# Mutating a minibinder against a SnoaL-like domain protein

Target, a SnoaL-like domain protein from Thalassovita: MPHPLDQFFAAWGRDDADAQGAAQRAALSAVLSPSCTYVDPNTPAPLAGAEAVIDYVSMFSTQMPGAAARVVTIDEHHGFARATVEFINNGAVMMRGQYFAELEGGTVSRLVGFTGMGDNL

Starting binder: NRRERELRREIRRLFREIKRLKREIERELDEHDFGGKKPRFRRFLQFVDWIREYLESQDLDDMSEEELEEMVAVLRALAEALRRLLRFLRRHA

The predicted pose of the binder on its target:
Amino acid sequence: MPHPLDQFFAAWGRDDADAQGAAQRAALSAVLSPSCTYVDPNTPAPLAGAEAVIDYVSMFSTQMPGAAARVVTIDEHHGFARATVEFINNGAVMMRGQYFAELEGGTVSRLVGFTGMGDNL
Amino acid sequence: NRRERELRREIRRLFREIKRLKREIERELDEHDFGGKKPRFRRFLQFVDWIREYLESQDLDDMSEEELEEMVAVLRALAEALRRLLRFLRRHA
């Protein structure tokens, strides 16, 4: 069974057949707790609730067809995860970052994203 | 080599274009009422700017020709997304 973070970031990519994003929204809804929160350096305040997070991802896909994300590595213990993530456009990496997440019963309840690998190494 | 110099020049041009498009879009959003969609467009603009800042922090002299070509492709996609948004805003202003 795929890790919830793998499912979440895989859902950032919208299939050509899913032009309106219905399947994307369903996939995101399935892996996010209803009261989840999300923050990254470009959110002026935390996004609160699954619908806010889904809207954020949906806008990304609507404005950038062909853009996607994937998890490169995951390290997890006690319901906390650290993941290296790549944001991709047609196979080329646009950005790398790290996400820290809280997991609750197989869904994601909190996401915190950071730019880059955090070390300039 | 000549190819790498051409790619670096194109990358710098694309950064300038993305910054210009961002300013134009910000002006459209400031000057017109787009209802409840305005915050979503600003959020996308900030997301693009986040990617642009990340990419602009890279040392182009440390990149292979292949990496430079990939960066050009990404920057062109960002610019096209911004051009699409600007055209949309101007049609619906």

The site combines hydrophobic target residues (Trp12, Tyr56, Met59, Phe60, Met64, Met94, Met95) with polar ones such as Asp40, Asn42 and Thr115. The binder meets it mainly with helix 2, supported by helix 3. All structures and binding outcomes here are computed, not measured.

Each variant mutates the current lead, initially the starting binder, and is compared with it.

## 1. p.Trp50Glu

Q: Is predicted binding enhanced by p.Trp50Glu?

A: No, it is greatly diminished. Binder Trp50, on helix 2, lies against target Asp40, Pro41, Asn42, Met95 and Thr115, hydrogen-bonding to the last. With glutamate, no reliable complex emerges. A negative charge beside target Asp40 is plausibly unfavorable. The mutation is dropped.

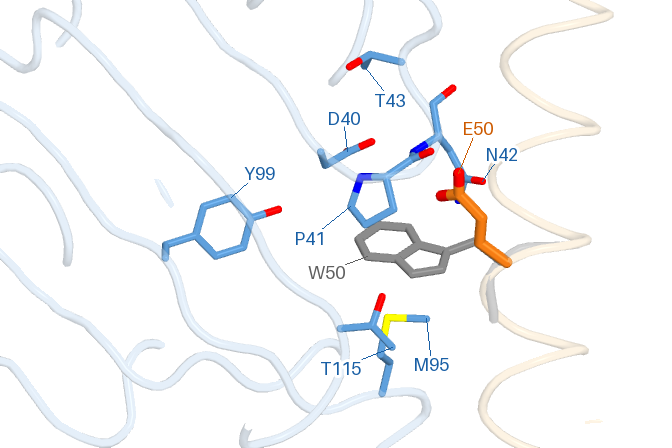
The p.Trp50Glu variant is overlaid on the earlier pose, with the old side chain gray, the new one orange, and target residues including Asp40, Asn42 and Thr115 blue. The close-ups each come from a single predicted structure, whose polar contacts are dashed; some don't hold up in repeat predictions, and the text doesn't count them.

## 2. p.Trp50Ile + p.Leu55Ala

Q: Does modelled binding rise after p.Trp50Ile + p.Leu55Ala?

A: No, it falls steeply, and the binder cannot be placed with confidence. Isoleucine cannot replace the tryptophan's hydrogen bond, while alanine shortens a helix 2 leucine that only grazes target Met94. Either mutation could be responsible, and neither is kept.

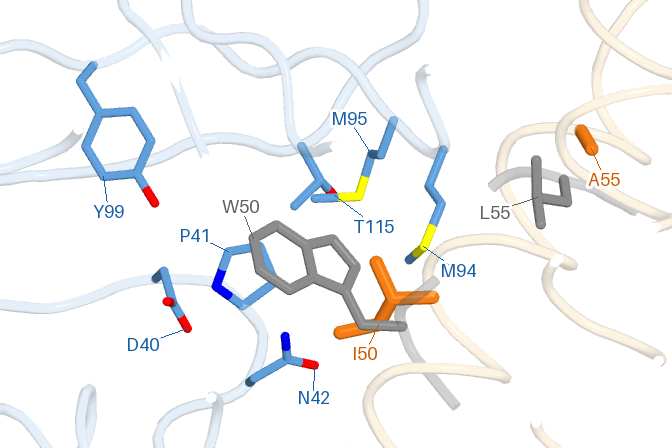
The mutations p.Trp50Ile + p.Leu55Ala appear with target Asn42, Met94, Met95 and Thr115.

## 3. p.Ala77Tyr + p.Leu78Arg + p.Ala81Val

Q: What is the likely effect of p.Ala77Tyr + p.Leu78Arg + p.Ala81Val?

A: A large predicted loss in binding. On helix 3, binder Leu78 rests on target Met64, which both alanines lightly brush. The variant has no dependable pose and is discarded. Added bulk and charge may crowd this surface, though the individual effects cannot be separated.

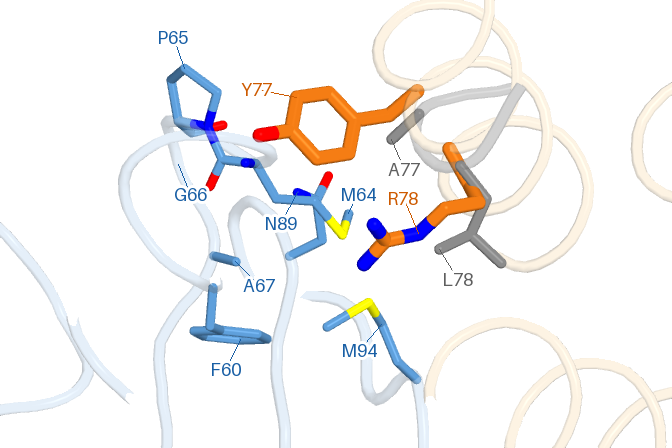
The mutations p.Ala77Tyr + p.Leu78Arg are overlaid on the earlier pose near target Phe60, Met64 and Asn89.

## 4. p.Trp50Lys

Q: Does p.Trp50Lys leave computed binding unchanged?

A: No, it goes down. Lysine only skims target Asn42 and Met95, giving up the tryptophan's packing and hydrogen bond. The binder shifts, and its Tyr54 leaves target Thr115. Neither charge seems to suit position 50, so the current lead stands.

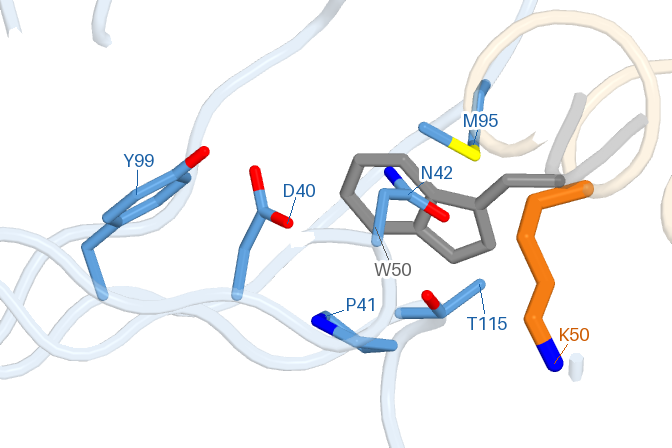
The p.Trp50Lys mutation appears with target Asp40, Asn42, Met95 and Thr115.

## 5. p.Phe41His + p.Tyr54Phe + p.Leu55Trp

Q: Is p.Phe41His + p.Tyr54Phe + p.Leu55Trp helpful, harmful or neutral?

A: Very harmful to predicted binding. In the current lead, Phe41 touches target Met59, and Tyr54 lies across target Met94, Met95, Arg96 and Thr115. The variant makes the first ring more polar, strips the second of its hydroxyl and enlarges position 55. No trustworthy complex remains to show which matters, and all are dropped.

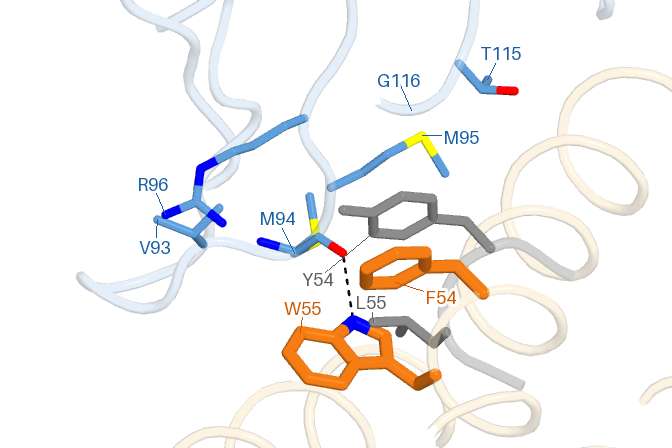
The mutations p.Tyr54Phe + p.Leu55Trp appear with target Met94, Met95 and Arg96.

## 6. p.Trp50Tyr + p.Glu70Ile

Q: Is the p.Trp50Tyr + p.Glu70Ile variant expected to be a tighter or looser binder than the current lead?

A: Far looser in the prediction, with no convincing pose. Tyrosine keeps an aromatic ring at position 50 but changes its shape and hydrogen-bonding geometry. Isoleucine replaces a helix 3 glutamate that contacts target Ala92. The cause is unresolved, and the pair is set aside.

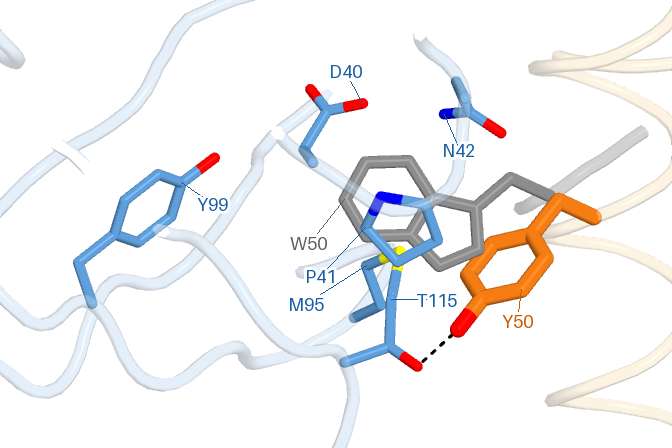
The p.Trp50Tyr mutation appears with target Pro41, Asn42, Met95 and Thr115.

## 7. p.Tyr54His

Q: Does p.Tyr54His enhance modelled binding?

A: No, it sharply diminishes it, leaving the binder's placement uncertain. Histidine is smaller and more polar than tyrosine, so it probably covers the target strand from Met94 to Arg96 less well. Binder Tyr54 stays.

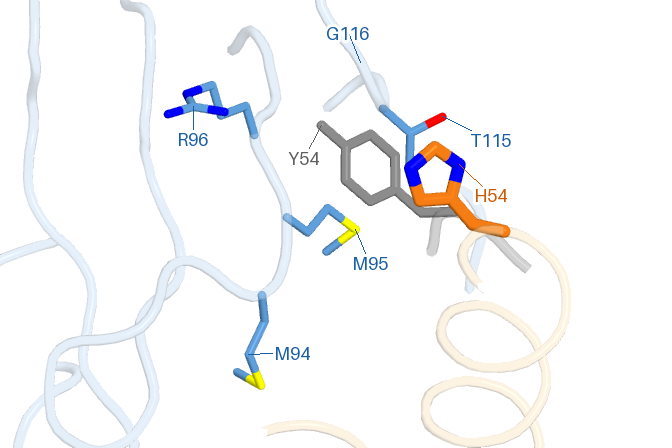
The p.Tyr54His mutation appears with target Met94, Met95, Arg96 and Thr115.

## 8. p.Phe47Leu + p.Ile51Ser + p.Leu85Lys

Q: Does predicted binding rise after p.Phe47Leu + p.Ile51Ser + p.Leu85Lys?

A: No, it falls. Binder Phe47 sits among target Trp12, Tyr56 and Phe60, whereas leucine reaches only Phe60 and Met64. Binder Ser51 gains a hydrogen bond to the backbone of target Met94 but loses isoleucine's contact with Met95. Position 85 still just brushes target Gln63. The pose shifts, breaking the hydrogen bond from binder Trp50 to target Thr115. These losses apparently outweigh the new bond, and the variant is dropped.

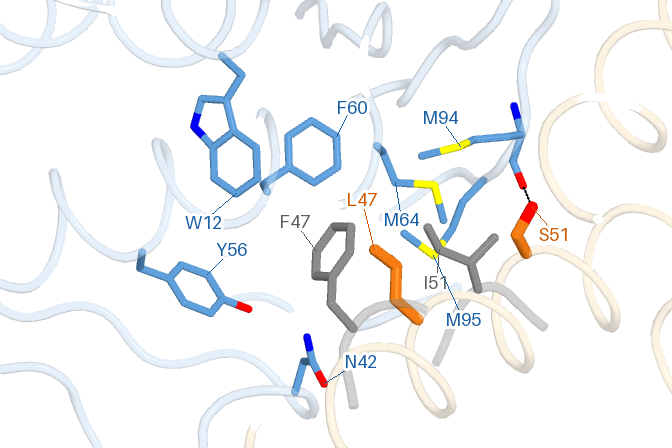
The mutations p.Phe47Leu + p.Ile51Ser appear with target Trp12, Tyr56, Phe60 and Met94.

## 9. p.Trp50Thr

Q: What effect is expected from p.Trp50Thr?

A: A gain in predicted binding. Threonine gives up target Asp40 and Pro41 but keeps Met95 and Thr115, and hydrogen-bonds to Asn42 instead of Thr115. Binder Phe47 now reaches target Asn42 and Met95, although binder Phe44 loses target Met59. A compact, uncharged hydrogen-bonding residue may let the helix seat better. This becomes the current lead.

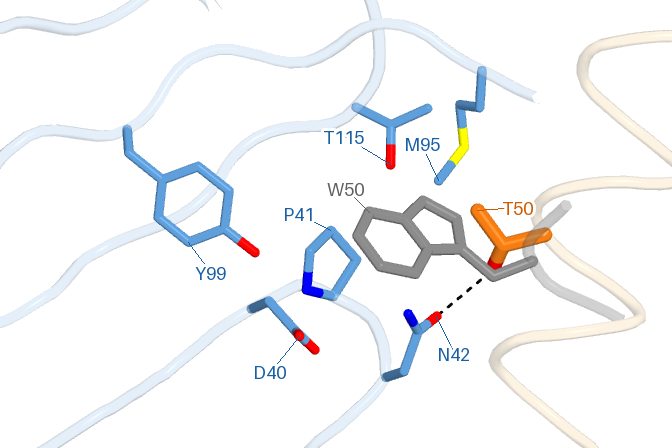
The p.Trp50Thr mutation appears with target Asn42, Met95 and Thr115.

## 10. p.Thr50Trp + p.Glu70Gln

Q: Is computed binding unchanged by p.Thr50Trp + p.Glu70Gln?

A: No, it goes down. Tryptophan recovers its old contacts, while binder Gln70 retains only a glancing touch on target Ala92. Target Met59 trades binder Arg40 and Phe41 for Arg43 and Phe44. The loss agrees with variant 9, although glutamine may contribute. The Thr50 design remains the current lead.

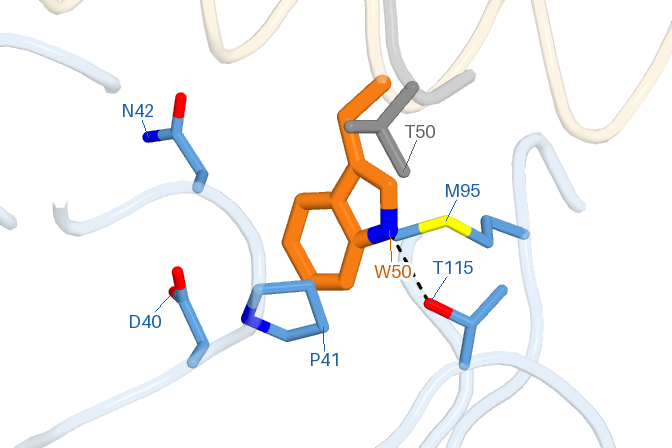
The p.Thr50Trp mutation appears with target Asp40, Pro41, Asn42, Met95 and Thr115.

## 11. p.Phe44Asn + p.Ala81Ser + p.Leu85Lys

Q: Does p.Phe44Asn + p.Ala81Ser + p.Leu85Lys help, hurt or make no difference?

A: It hurts predicted binding badly, and no credible complex is found. Binder Phe44 nestles against target Phe60, Gln63 and Met64, while positions 81 and 85 make only marginal contact. Losing the ring is the likeliest cause, but it is not tested alone. Nothing is carried forward.

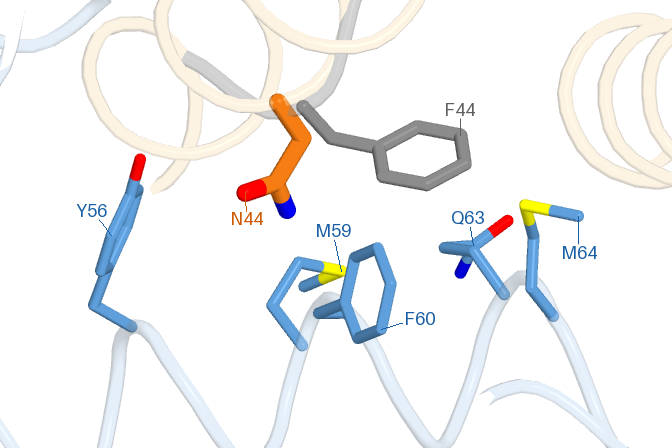
The p.Phe44Asn mutation is overlaid on the earlier pose near target Phe60, Gln63 and Met64.

## 12. p.Phe34Tyr + p.Arg40Leu + p.Gln46Arg

Q: Does p.Phe34Tyr + p.Arg40Leu + p.Gln46Arg give a tighter or looser binder than the current lead?

A: Tighter, as modelled. On helix 2, Leu40 gives up arginine's salt bridge to target Asp55 but packs against both Asp55 and Met59. Binder Arg46 keeps target Asn42 and extends to Pro44. Position 34, in a binder loop, has no lasting target contact before or after. Added packing may explain the gain, though no mutation can be credited individually. All three enter the current lead.

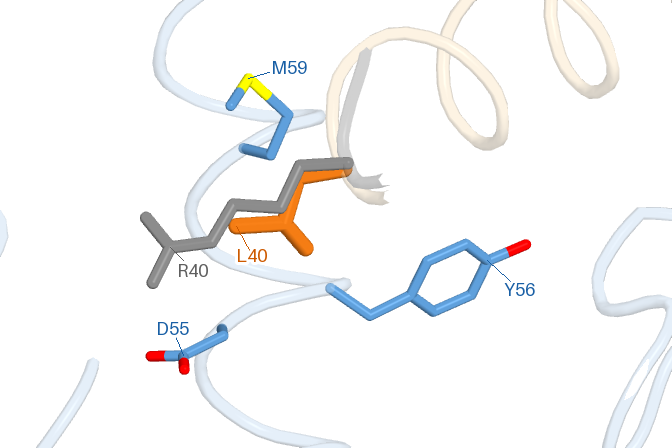
The p.Arg40Leu mutation appears with target Asp55, Tyr56 and Met59.

## 13. p.Ala77Gln

Q: Is expected binding enhanced by p.Ala77Gln?

A: No, it is greatly diminished. Alanine scarcely reaches target Met64 and Asn89, whereas glutamine presses against Asn89. Meanwhile, binder Phe47 loses target Trp12, and binder Tyr54 loses target Gly116. The longer side chain may prop the binder away, which would also fit variant 3. Alanine stays.

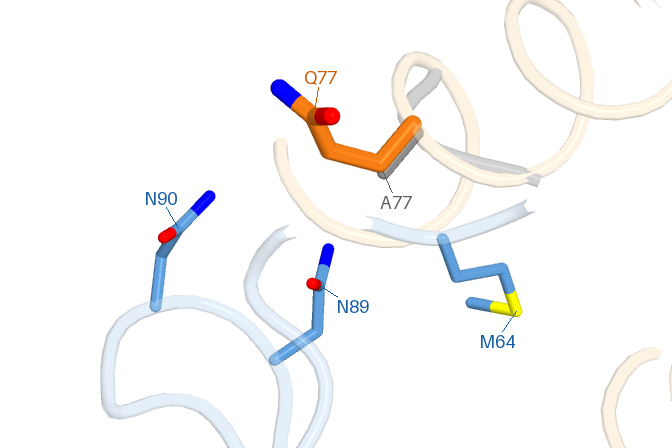
The p.Ala77Gln mutation appears with target Met64, Asn89 and Asn90.

## 14. p.Arg43Met + p.Ala79Val

Q: Does computed binding rise after p.Arg43Met + p.Ala79Val?

A: Yes, it rises. Binder Met43 keeps arginine's contacts with target Leu47 and Tyr56 and adds the target loop residues Thr43 and Pro44. Flexible, uncharged methionine plausibly suits this largely nonpolar patch. Position 79 makes no persistent target contact with either side chain, but could act indirectly through helix 3. Both mutations join the current lead.

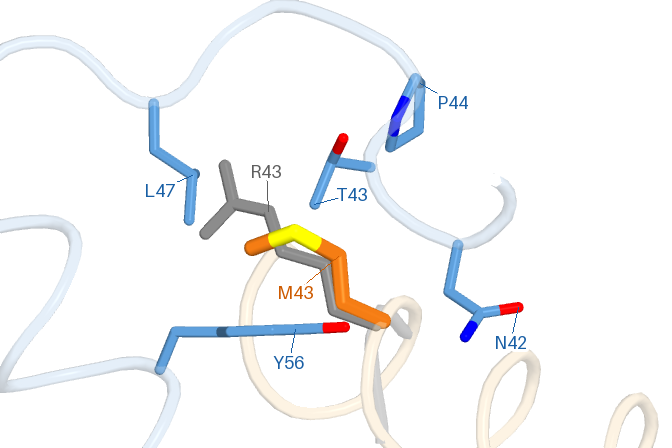
The p.Arg43Met mutation appears with target Thr43, Pro44, Leu47 and Tyr56.

## 15. p.Arg76Glu

Q: What is the likely effect of p.Arg76Glu?

A: No real change in predicted binding. Neither side chain at this helix 3 position steadily engages the target, which probably explains why reversing the charge is tolerated. Binder Arg84 loses its hydrogen bond to the backbone of target Thr62 at little apparent cost. The current lead is retained.

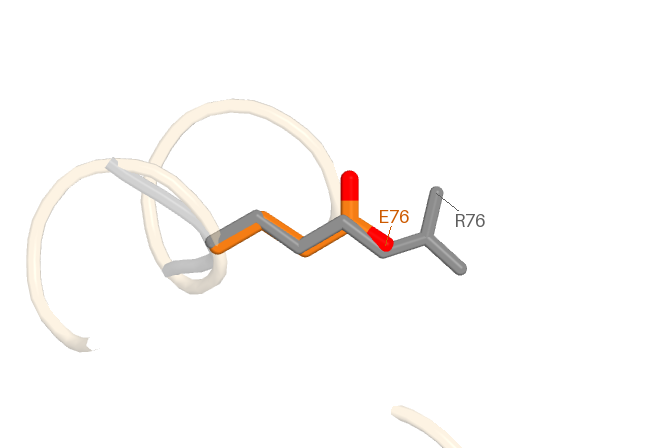
The p.Arg76Glu mutation appears with no target residue near enough to draw.

## 16. p.Leu55Val

Q: Does p.Leu55Val leave modelled binding unchanged?

A: No, it goes down. Valine loses leucine's faint contact with target Met94, which hardly explains the result. Elsewhere, despite some new contacts, binder Phe47 separates from target Trp12, Asn42 and Phe87. Valine favors helices less than leucine and may subtly disturb helix 2. The mutation is dropped.

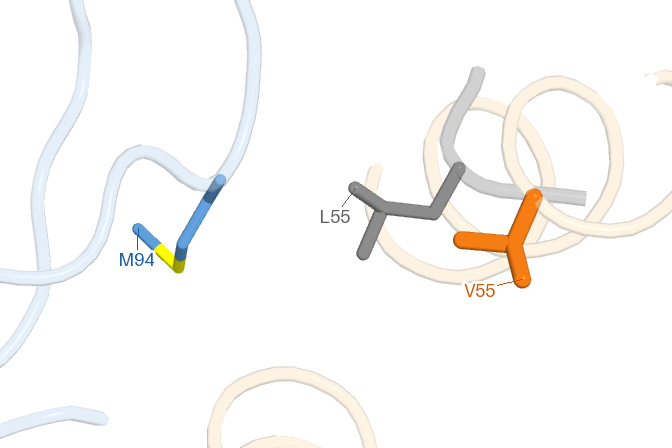
The p.Leu55Val mutation appears with target Met94.

## What this target wants

The best design is variant 14, predicted to bind far better than the start, with a confidently modelled interface. It carries p.Phe34Tyr + p.Arg40Leu + p.Arg43Met + p.Gln46Arg + p.Trp50Thr + p.Ala79Val.

Final binder: NRRERELRREIRRLFREIKRLKREIERELDEHDYGGKKPLFRMFLRFVDTIREYLESQDLDDMSEEELEEMVAVLRALVEALRRLLRFLRRHA

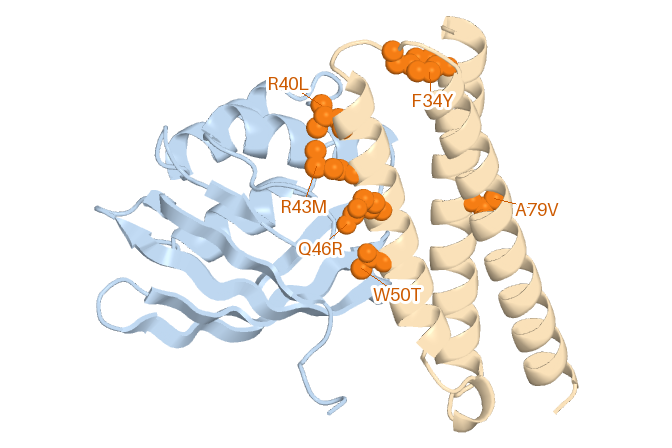
The final complex shows the target in pale blue, the binder in pale orange, and side chains that differ from the start as orange spheres.

The predictions favor a largely hydrophobic face on helix 2. Binder Phe44 and Phe47 supply aromatic rings for the patch around target Phe60, while binder Ile51 and Tyr54 cover the strand around target Met95. At position 50, small, neutral threonine, hydrogen-bonded to target Asn42, fares best of the residues tried.

Earlier in that helix, they favor binder Leu40 alongside Phe41 against target Met59, with binder Met43 and Arg46 reaching the loop around target Pro44, although these mutations are tested only in groups. On helix 3, they favor a small residue at 77, beside the nonpolar Leu78 that rests on target Met64.

The predictions argue against charge at 50, histidine at 54, shortening Leu55 and enlarging Ala77. Less directly, they also discourage removing the rings at 44 and 47 or putting a charge at 78.